Designing a minibinder against the cysteine metabolism repressor

The target was the cysteine metabolism repressor from Bacillota, possibly a single domain of it.

Target sequence: MMVSTKGRYALRVMVELAARGLEEFVPLKEIAEHQEISEKYLEAIMKSLVKEGLVTGLRGKGGGYRLSKPPAQYTVGSILKVTEGSLAPVACLGQNAAPCPRAERCATYPMWKRLNQLIDDFFEGITLEQLAGESQGQNGGHYVI

Starting binder: NLLQILILRRQIRKIEKVEKKLDKKENKLKAKLAKAEAKAGGKAKEDPEVQRLEAQIEPVSDVIDPLLDMIAEKKEKIKFLQ

Folding the sequences together gives this model.
């Protein structure tokens, strides 16, 4: 398990949208500038977030992106599951994994299962609101996660 | 570190050439899709031309997205080497 660049960038984008409020759509170019992400790659990231209902997009003048719901209603785990597919530390515990034929005799399976639960509890235990609140007071205009 | 950075930059340029060609193809299809959606109006989702274009776009997008991920990861590696 290693959080990808896509996952890290998605979290930074979600934190920025949380800080911008739910009333106005934020233009793609503005987000790309603030986060130092290319517009093309940001567009691909936003496509994933919109598809899964985490972000709402609006085309045309005055359009852009905003959160679909209040920041307190997102978890870091829910965001990362969109970008990573699974947070499982080993393949046999992945969300769509077939049951491991070795599970009952695997000496390490109980350990991996406990680690998987620990990872899930950690990320699902952090709301976007909490994450955005912890980043307040950083050097202005230089938000980093 | 300098040699590794030069290798990563060369790899990025190669991937960007491929991605740019595919991006042009995707954009042409998306323009056609937008026209077909406007023509179909409220029945766009069920329109055979809209469905045909969506089926042509999806495989192109599926190839582009991993290339963009690869570029982003390599650019991040360069940051850590500098």
């Amino acid at each position: 398990m290693m959080v990808s660049t896509k996952g890290r960038y998605a979290l930074r984008v979600m934190v920025e949208l949380a800080a911008r409020g739910l009333e106005e759509f934020v233009p793609l170019k503005e987000i790309a500038e603030h986060q130092e992400i290319s517009e093309k790659y940001l567009e691909a990231i936003m496509k994933s977030l919109v598809k899964e209902g985490l972000v709402t997009g609006l085309r045309g003048k005055g359009g852009g992106y905003r959160l679909s719901k209040p920041p307190a209603q997102y978890t870091v785990g829910s965001i990362l599951k969109v970008t990573e597919g699974s947070l499982a530390p080993v393949a046999c515990l992945g969300q769509n994994a077939a049951p491991c034929p070795r599970a009952e005799r695997c000496a390490t399976y109980p350990m991996w299962k406990r680690l998987n639960q620990l990872i899930d509890d950690f990320f699902e235990g952090i709301t976007l609101e909490q994450l955005a609140g912890e980043s307040q007071g950083q050097n202005g205009g230089h938000y980093v996660i | 570190n300098l040699l590794q950075i030069l290798i990563l930059r060369r790899q990025i340029r190669k991937i960007e050439k491929v991605e740019k060609k595919l991006d042009k193809k995707e954009n042409k299809l998306k323009a056609k899709l937008a026209k077909a959606e406007a023509k179909a109006g409220g029945k766009a989702k069920e329109d055979p031309e809209v469905q045909r274009l969506e089926a042509q776009i999806e495989p192109v997008s599926d190839v582009i997205d991993p290339l963009l991920d690869m570029i982003a990861e390599k650019k991040e590696k360069i940051k850590f080497l500098q």

All structures and effects on binding described here were computed predictions, not measurements.

1. The first mutant was Asp65Glu/Glu76Met. Binder Asp65 had formed a salt bridge with target Lys47, while Glu76 had lain against target Thr5 and Tyr9, paired with Arg8 and hydrogen-bonded to Tyr9. Predicted binding was reduced. Glu65 turned to target Lys6 and Ser48, and Met76 kept only packing against Arg8 and Tyr9. Losing the polar bonds at position 76 was a plausible cost, though neither change was tested alone.

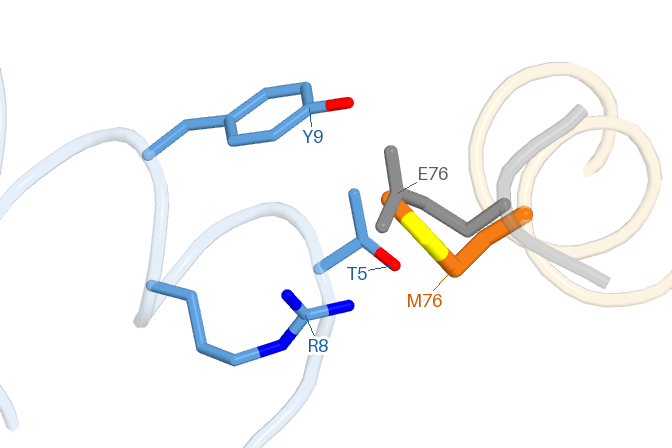
Glu76Met beside target Thr5, Arg8 and Tyr9, with the old side chain gray, the new one orange and target residues blue. These views use one predicted model apiece and draw its polar contacts as dashes; the text follows the consensus of the predictions, so the two can differ.

2. Asp65Ala/Asp69Ser/Glu73Ile replaced three binder acids. Asp65 had paired with target Lys47, Asp69 had hydrogen-bonded to target Tyr41, and Glu73 to both the side chain and backbone of target Thr5. The mutant greatly underperformed in silico. It could not be placed reliably on the target, suggesting that these acids collectively helped position the binder.

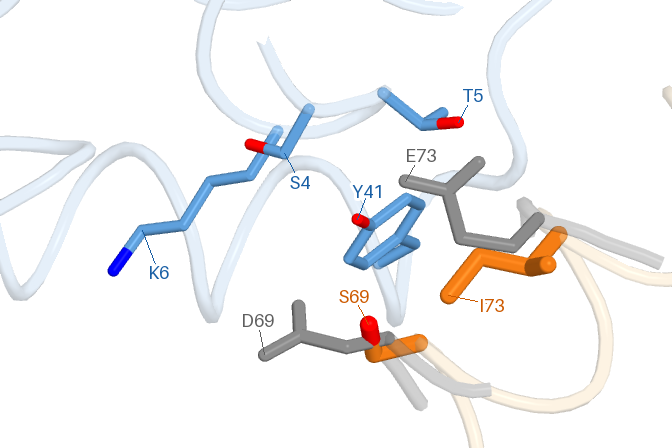
Glu73Ile and Asp69Ser with target Ser4, Thr5, Lys6 and Tyr41.

3. Asp23Ser/Ala34Tyr altered the binder's first helix, where Asp23 had made a salt bridge with target Lys40 and Ala34 had lacked a stable partner. Predicted binding was improved, and both changes entered the working design. Ser23 only grazed Lys40, but Tyr34 rested against target Arg59. Aromatic rings pack well on arginine's flat guanidinium group, and this contact probably outweighed the lost bridge.

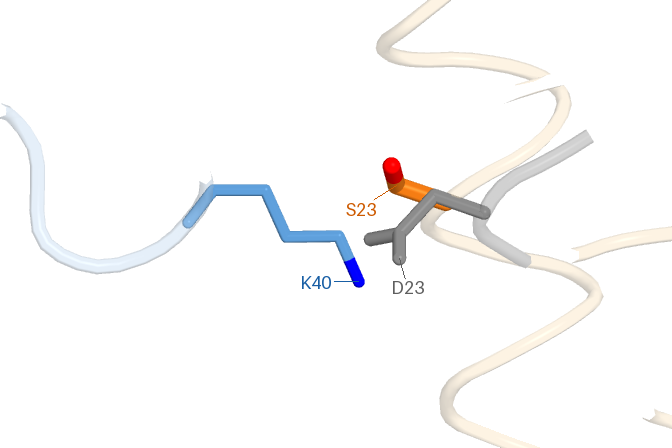
Asp23Ser beside target Lys40.

4. Leu68Met/Glu76Lys changed the leucine lying against target Lys40 and Tyr41 and the glutamate engaging target Thr5, Arg8 and Tyr9. The pair was predicted to weaken binding severely. No dependable binding arrangement emerged. A lysine facing Arg8 would be expected to turn attraction into repulsion, although the methionine may also have contributed.

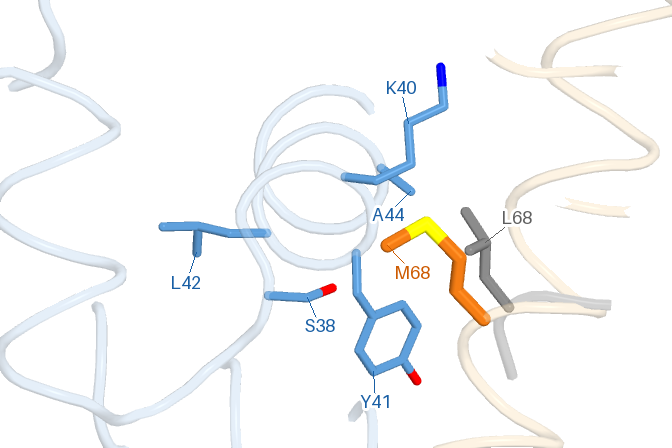
Leu68Met, overlaid on the earlier design's pose, with target Ser38, Lys40, Tyr41, Leu42 and Ala44.

5. Asp65Ser/Glu76Asn put neutral polar residues in place of the acids paired with target Lys47 and Arg8. Predicted binding was sharply reduced. The binder shifted, leaving Ser65 in faint contact with target Ala44 and Asn76 just reaching target Thr5 and Arg8. Polarity apparently could not substitute for the charge and reach of the original pair.

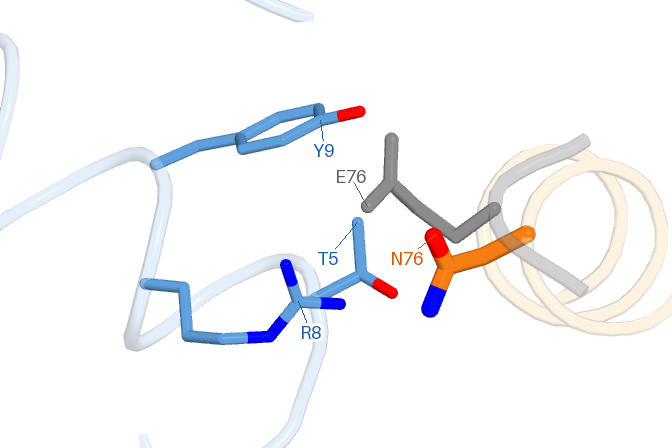
Glu76Asn with target Thr5, Arg8 and Tyr9.

6. Next came Glu37Arg/Leu68Val. Binder Glu37 had formed a salt bridge with target Arg59, and Leu68 had covered target Lys40 and Tyr41. This mutant underperformed badly in silico, and its placement was uncertain. Repulsion between arginines could have been responsible, as could valine's shorter reach and poorer fit to a helix.

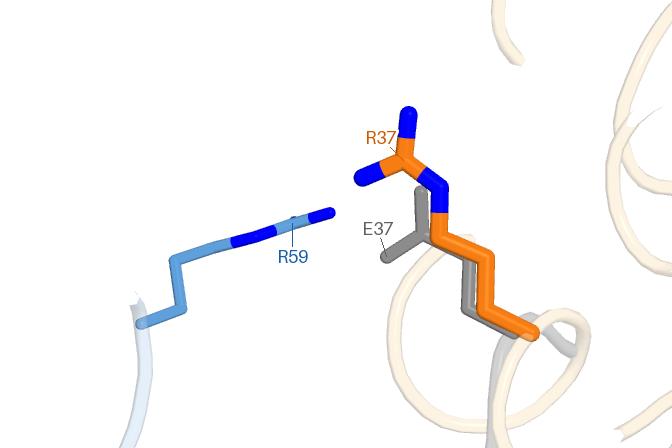
Glu37Arg near target Arg59, superimposed on the earlier design's pose.

7. Glu73Pro/Lys79Arg replaced the glutamate hydrogen-bonded to target Thr5 and a lysine that had brushed target Tyr9. Predicted binding was greatly reduced, with no trustworthy pose to inspect. Proline was the likelier cause, since it cannot reproduce glutamate's hydrogen bonds and tends to disrupt helices.

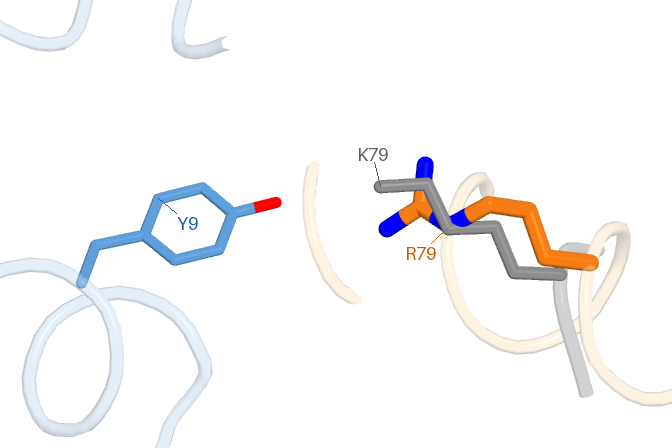
Lys79Arg near target Tyr9, shown on the earlier design's pose.

8. In Ile64Gln/Asp69Tyr, the original isoleucine had skimmed target Lys40 and the aspartate had hydrogen-bonded to target Tyr41. The changes were predicted to weaken binding. Gln64 remained peripheral, while Tyr69 packed against target Lys6, Tyr41 and Ala44 and hydrogen-bonded to Lys6 and the Ala44 backbone. Other polar contacts appeared, but binder Glu76 lost its packing on target Tyr9, and binder Glu26 approached the like-charged target Glu43. The bulky ring may have gained its contacts at the expense of the surrounding fit.

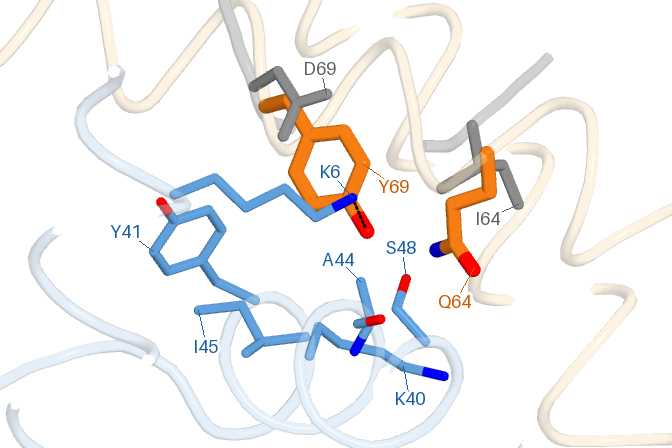
Asp69Tyr and Ile64Gln with target Lys6, Lys40, Tyr41, Ala44, Ile45 and Ser48.

9. Glu26Gln/Ala72Met changed a salt-bridge partner of target Lys40 and a small residue nestled against target Tyr41. The mutant underperformed the working design in silico. Gln26 held Lys40 by a hydrogen bond instead, and Met72 reached target Thr5, Tyr9 and Tyr41, but binder Asp69 lost its bond to Tyr41. The extra packing apparently did not repay the polar losses.

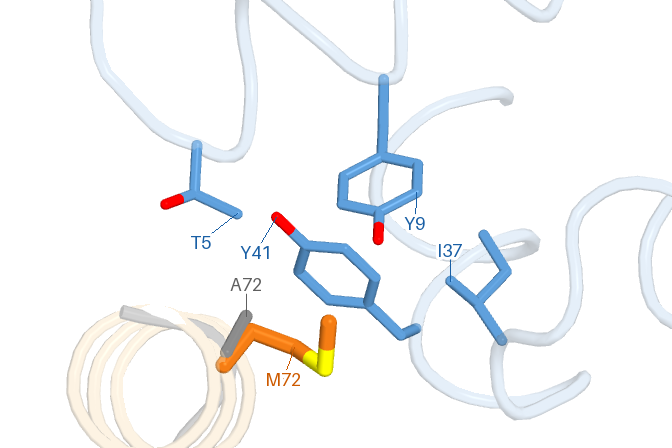
Ala72Met among target Thr5, Tyr9, Ile37 and Tyr41.

10. Leu68Phe/Asp69Thr altered binder neighbors that had both contacted target Tyr41, the leucine also touching target Lys40. Predicted binding was reduced by a wide margin. Without a reliable model of the complex, crowding by phenylalanine and loss of the aspartate's hydrogen bond remained only possibilities.

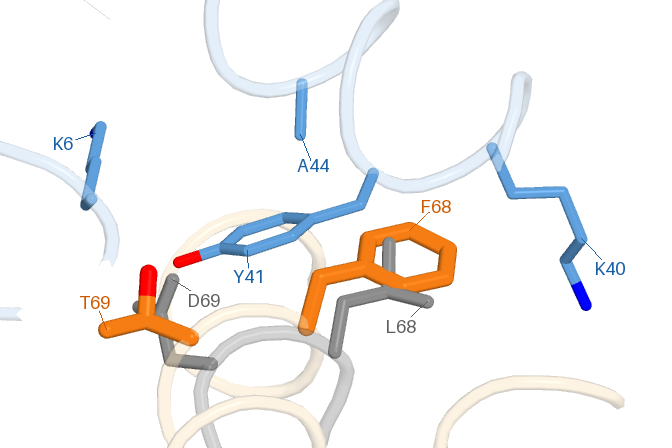
Leu68Phe and Asp69Thr with target Lys6, Lys40, Tyr41 and Ala44.

11. Glu26Asp/Asn27Asp shortened the acid paired with target Lys40 and added a charge where asparagine had only just reached that lysine. The mutant outperformed the working design in silico and replaced it. Both aspartates formed salt bridges with Lys40, and binder Ser23 now settled against it. This attraction seemed to exceed any repulsion from nearby target Glu43.

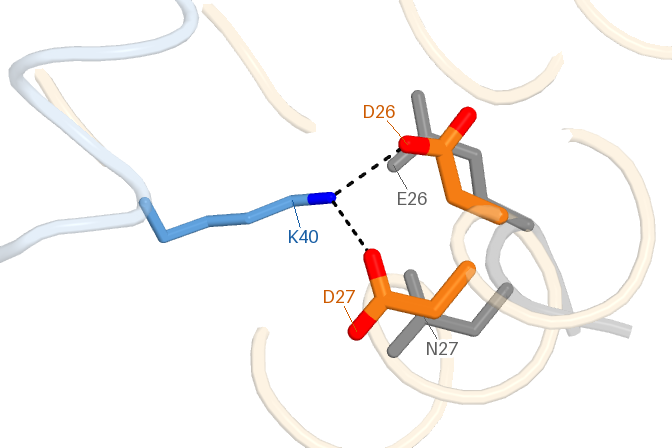
Glu26Asp and Asn27Asp beside target Lys40.

12. Lys39Arg/Lys77Arg exchanged two binder lysines that had no lasting contact with the target. Predicted binding was essentially unchanged, and the changes were not kept. The arginines found no steady partner either, consistent with charge-preserving swaps away from the interface.

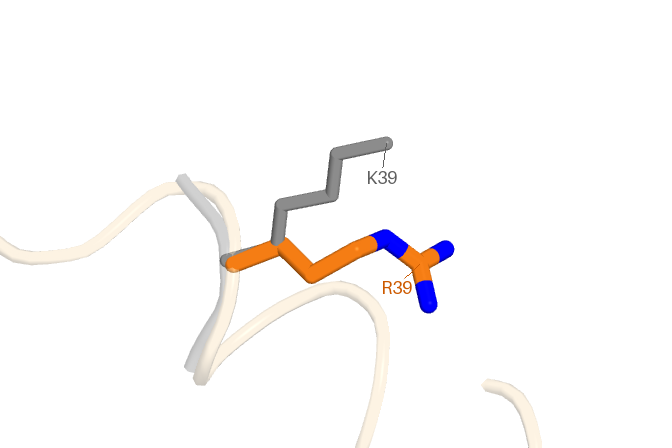
Lys39Arg, with no target residue near enough to draw.

13. Lys28Ala/Pro59Ala placed an alanine in each binder helix, again at positions without stable target contacts. Predicted binding was reduced. Neither alanine engaged the target, although binder Ser23 lost its packing on target Lys40, and binder Asp26 and Asp27 drew away from target Glu43. These contacts did not clearly explain the result.

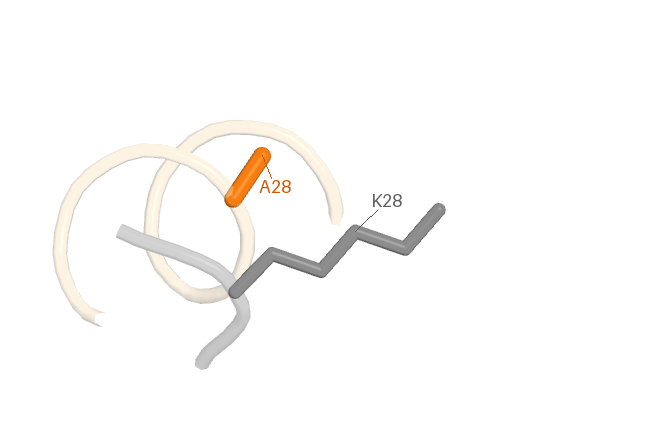
Lys28Ala, with no target residue in drawing range.

14. Pro59Ala/Ser61Tyr/Ile64Leu changed three residues of the second helix, of which only Ser61 had made even light contact, with target Lys47. The combination was predicted to strengthen binding and became the working design. Tyr61 lay against target Ala44 and Lys47, Leu64 brushed target Lys40, and Ala59 stayed clear. Binder Glu58 took over the Lys47 salt bridge from Asp65, and binder Asp26 gained packing on Lys40. The ring's cover of a methyl group and a lysine's hydrocarbon stem probably helped, but no mutant isolated it.

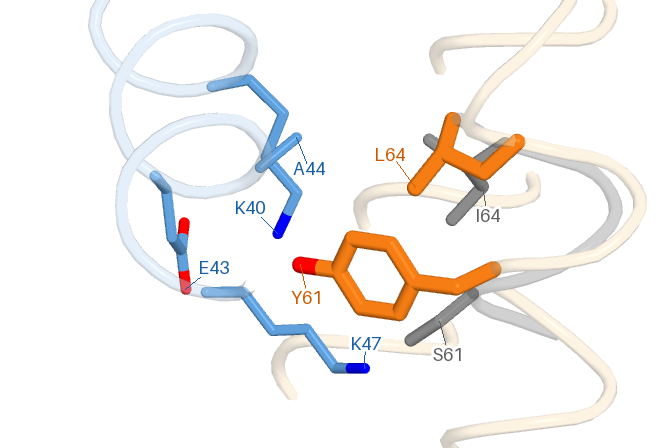
Ser61Tyr and Ile64Leu with target Lys40, Glu43, Ala44 and Lys47.

15. Lys30Met/Tyr34Glu removed a lysine that had paired with target Glu43 while lying near target Lys40, along with the ring on target Arg59. Predicted binding was strongly reduced. Met30 scarcely reached Glu43 or Arg59, and Glu34 only grazed Arg59. A complementary charge at position 34 thus produced no salt bridge, and either lost interaction may have mattered.

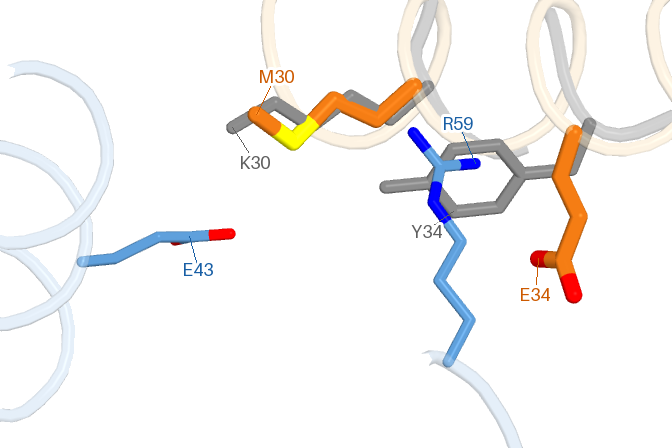
Lys30Met and Tyr34Glu facing target Glu43 and Arg59.

16. Asp26Glu/Tyr34Ala restored two starting residues where aspartate had packed and paired with target Lys40 and tyrosine had covered target Arg59. In silico, the mutant underperformed markedly. Glu26 kept the salt bridge, but Ala34 had no steady contact, and binder Ser23 and Asp27 lost their hold on Lys40. The return of binder Asp65's bridge to target Lys47 apparently could not offset a looser first helix.

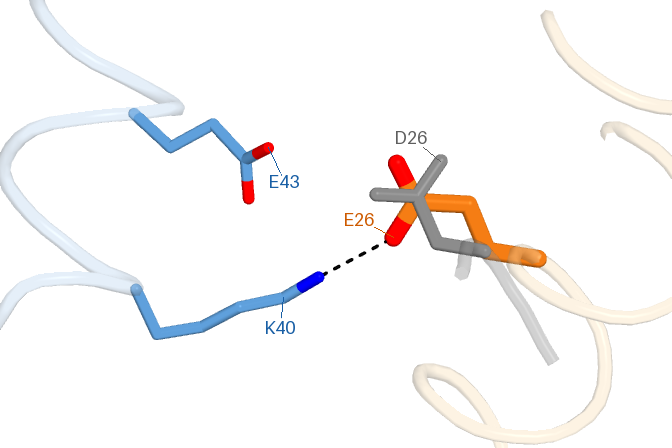
Asp26Glu with target Lys40 and Glu43.

17. Tyr34Glu/Asp69Phe replaced the ring on target Arg59 and an aspartate that by now paired with target Lys6 as well as bonding to target Tyr41. These changes were predicted to weaken binding greatly. Glu34 found no stable partner, and Phe69 merely packed against target Ser4 and Lys6. Binder Tyr61 gained a hydrogen bond to target Glu43, but binder Asp26 and Glu76 lost some packing. As in mutant 8, a ring seemed a poor substitute for Asp69, though losing Tyr34 could also explain the drop.

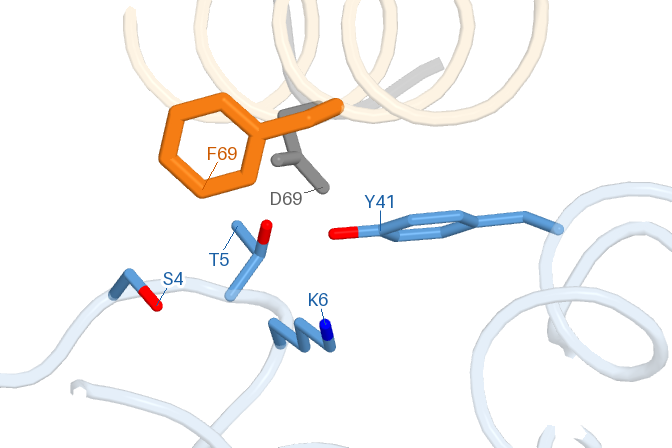
Asp69Phe with target Ser4, Thr5, Lys6 and Tyr41.

18. Ser23Gly/Glu73Phe changed the serine resting on target Lys40 and the glutamate hydrogen-bonded to target Thr5. Predicted binding was reduced. Each new residue made only glancing contact with the old partner, and binder Asp26 and Glu76 lost packing on Lys40 and Thr5, respectively. The missing hydrogen bonds probably contributed, and glycine may have loosened its helix.

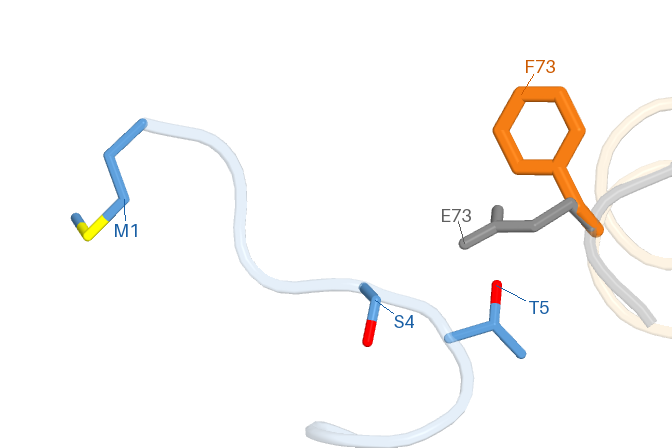
Glu73Phe near target Met1, Ser4 and Thr5.

19. Asp26Glu/Tyr34Ala/Ala72Glu altered residues that had contacted target Lys40, Arg59 and Tyr41, respectively. The mutant heavily underperformed in silico. Glu72 still lay against Tyr41, while the first helix lost the same contacts as in mutant 16. Since the two shared changes had already caused a large predicted loss there, little could be inferred about Ala72Glu.

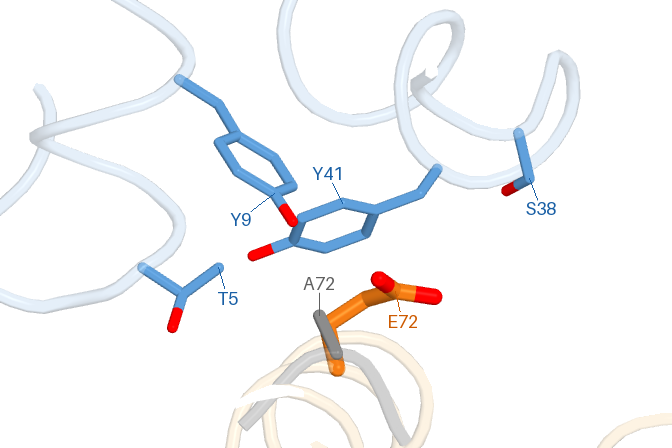
Ala72Glu with target Thr5, Tyr9, Ser38 and Tyr41.

The best design overall was mutant 14, which carried Asp23Ser/Glu26Asp/Asn27Asp/Ala34Tyr/Pro59Ala/Ser61Tyr/Ile64Leu. It far outperformed the starting binder in silico, and its interface was predicted with confidence.

Final sequence: NLLQILILRRQIRKIEKVEKKLSKKDDKLKAKLYKAEAKAGGKAKEDPEVQRLEAQIEAVYDVLDPLLDMIAEKKEKIKFLQ

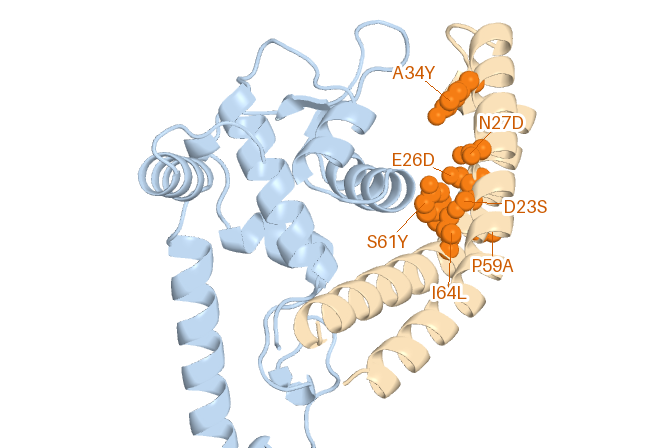
The final complex, with the target pale blue, the binder pale orange and side chains that differ from the start as orange spheres.

Overall, the predictions favored acids facing the target's lysines and arginines, supplemented by tyrosines where small residues had left surface uncovered. On the binder's first helix, this meant Asp26 and Asp27 with a small Ser23 around target Lys40, Lys30 opposite target Glu43, and Tyr34 with Glu37 at target Arg59. Every mutant that removed Tyr34 fared much worse, although each carried other changes.

On the second helix, the favored arrangement had Glu58 paired with target Lys47, Tyr61 over target Ala44 and Lys47, and nonpolar Leu68 and Ala72 against target Tyr41. Binder acids supplied the polar anchors: Asp69 for target Lys6 and Tyr41, Glu73 for target Thr5, and Glu76 for target Arg8 and Tyr9.

With the caveat that changes were always tested in combination, the predictions argued against replacing those anchors, substituting Leu68, facing target arginines with positive charges, or putting proline at position 73. Added bulk was favored where it reached uncovered surface, but not where it cost the anchoring acids their bonds.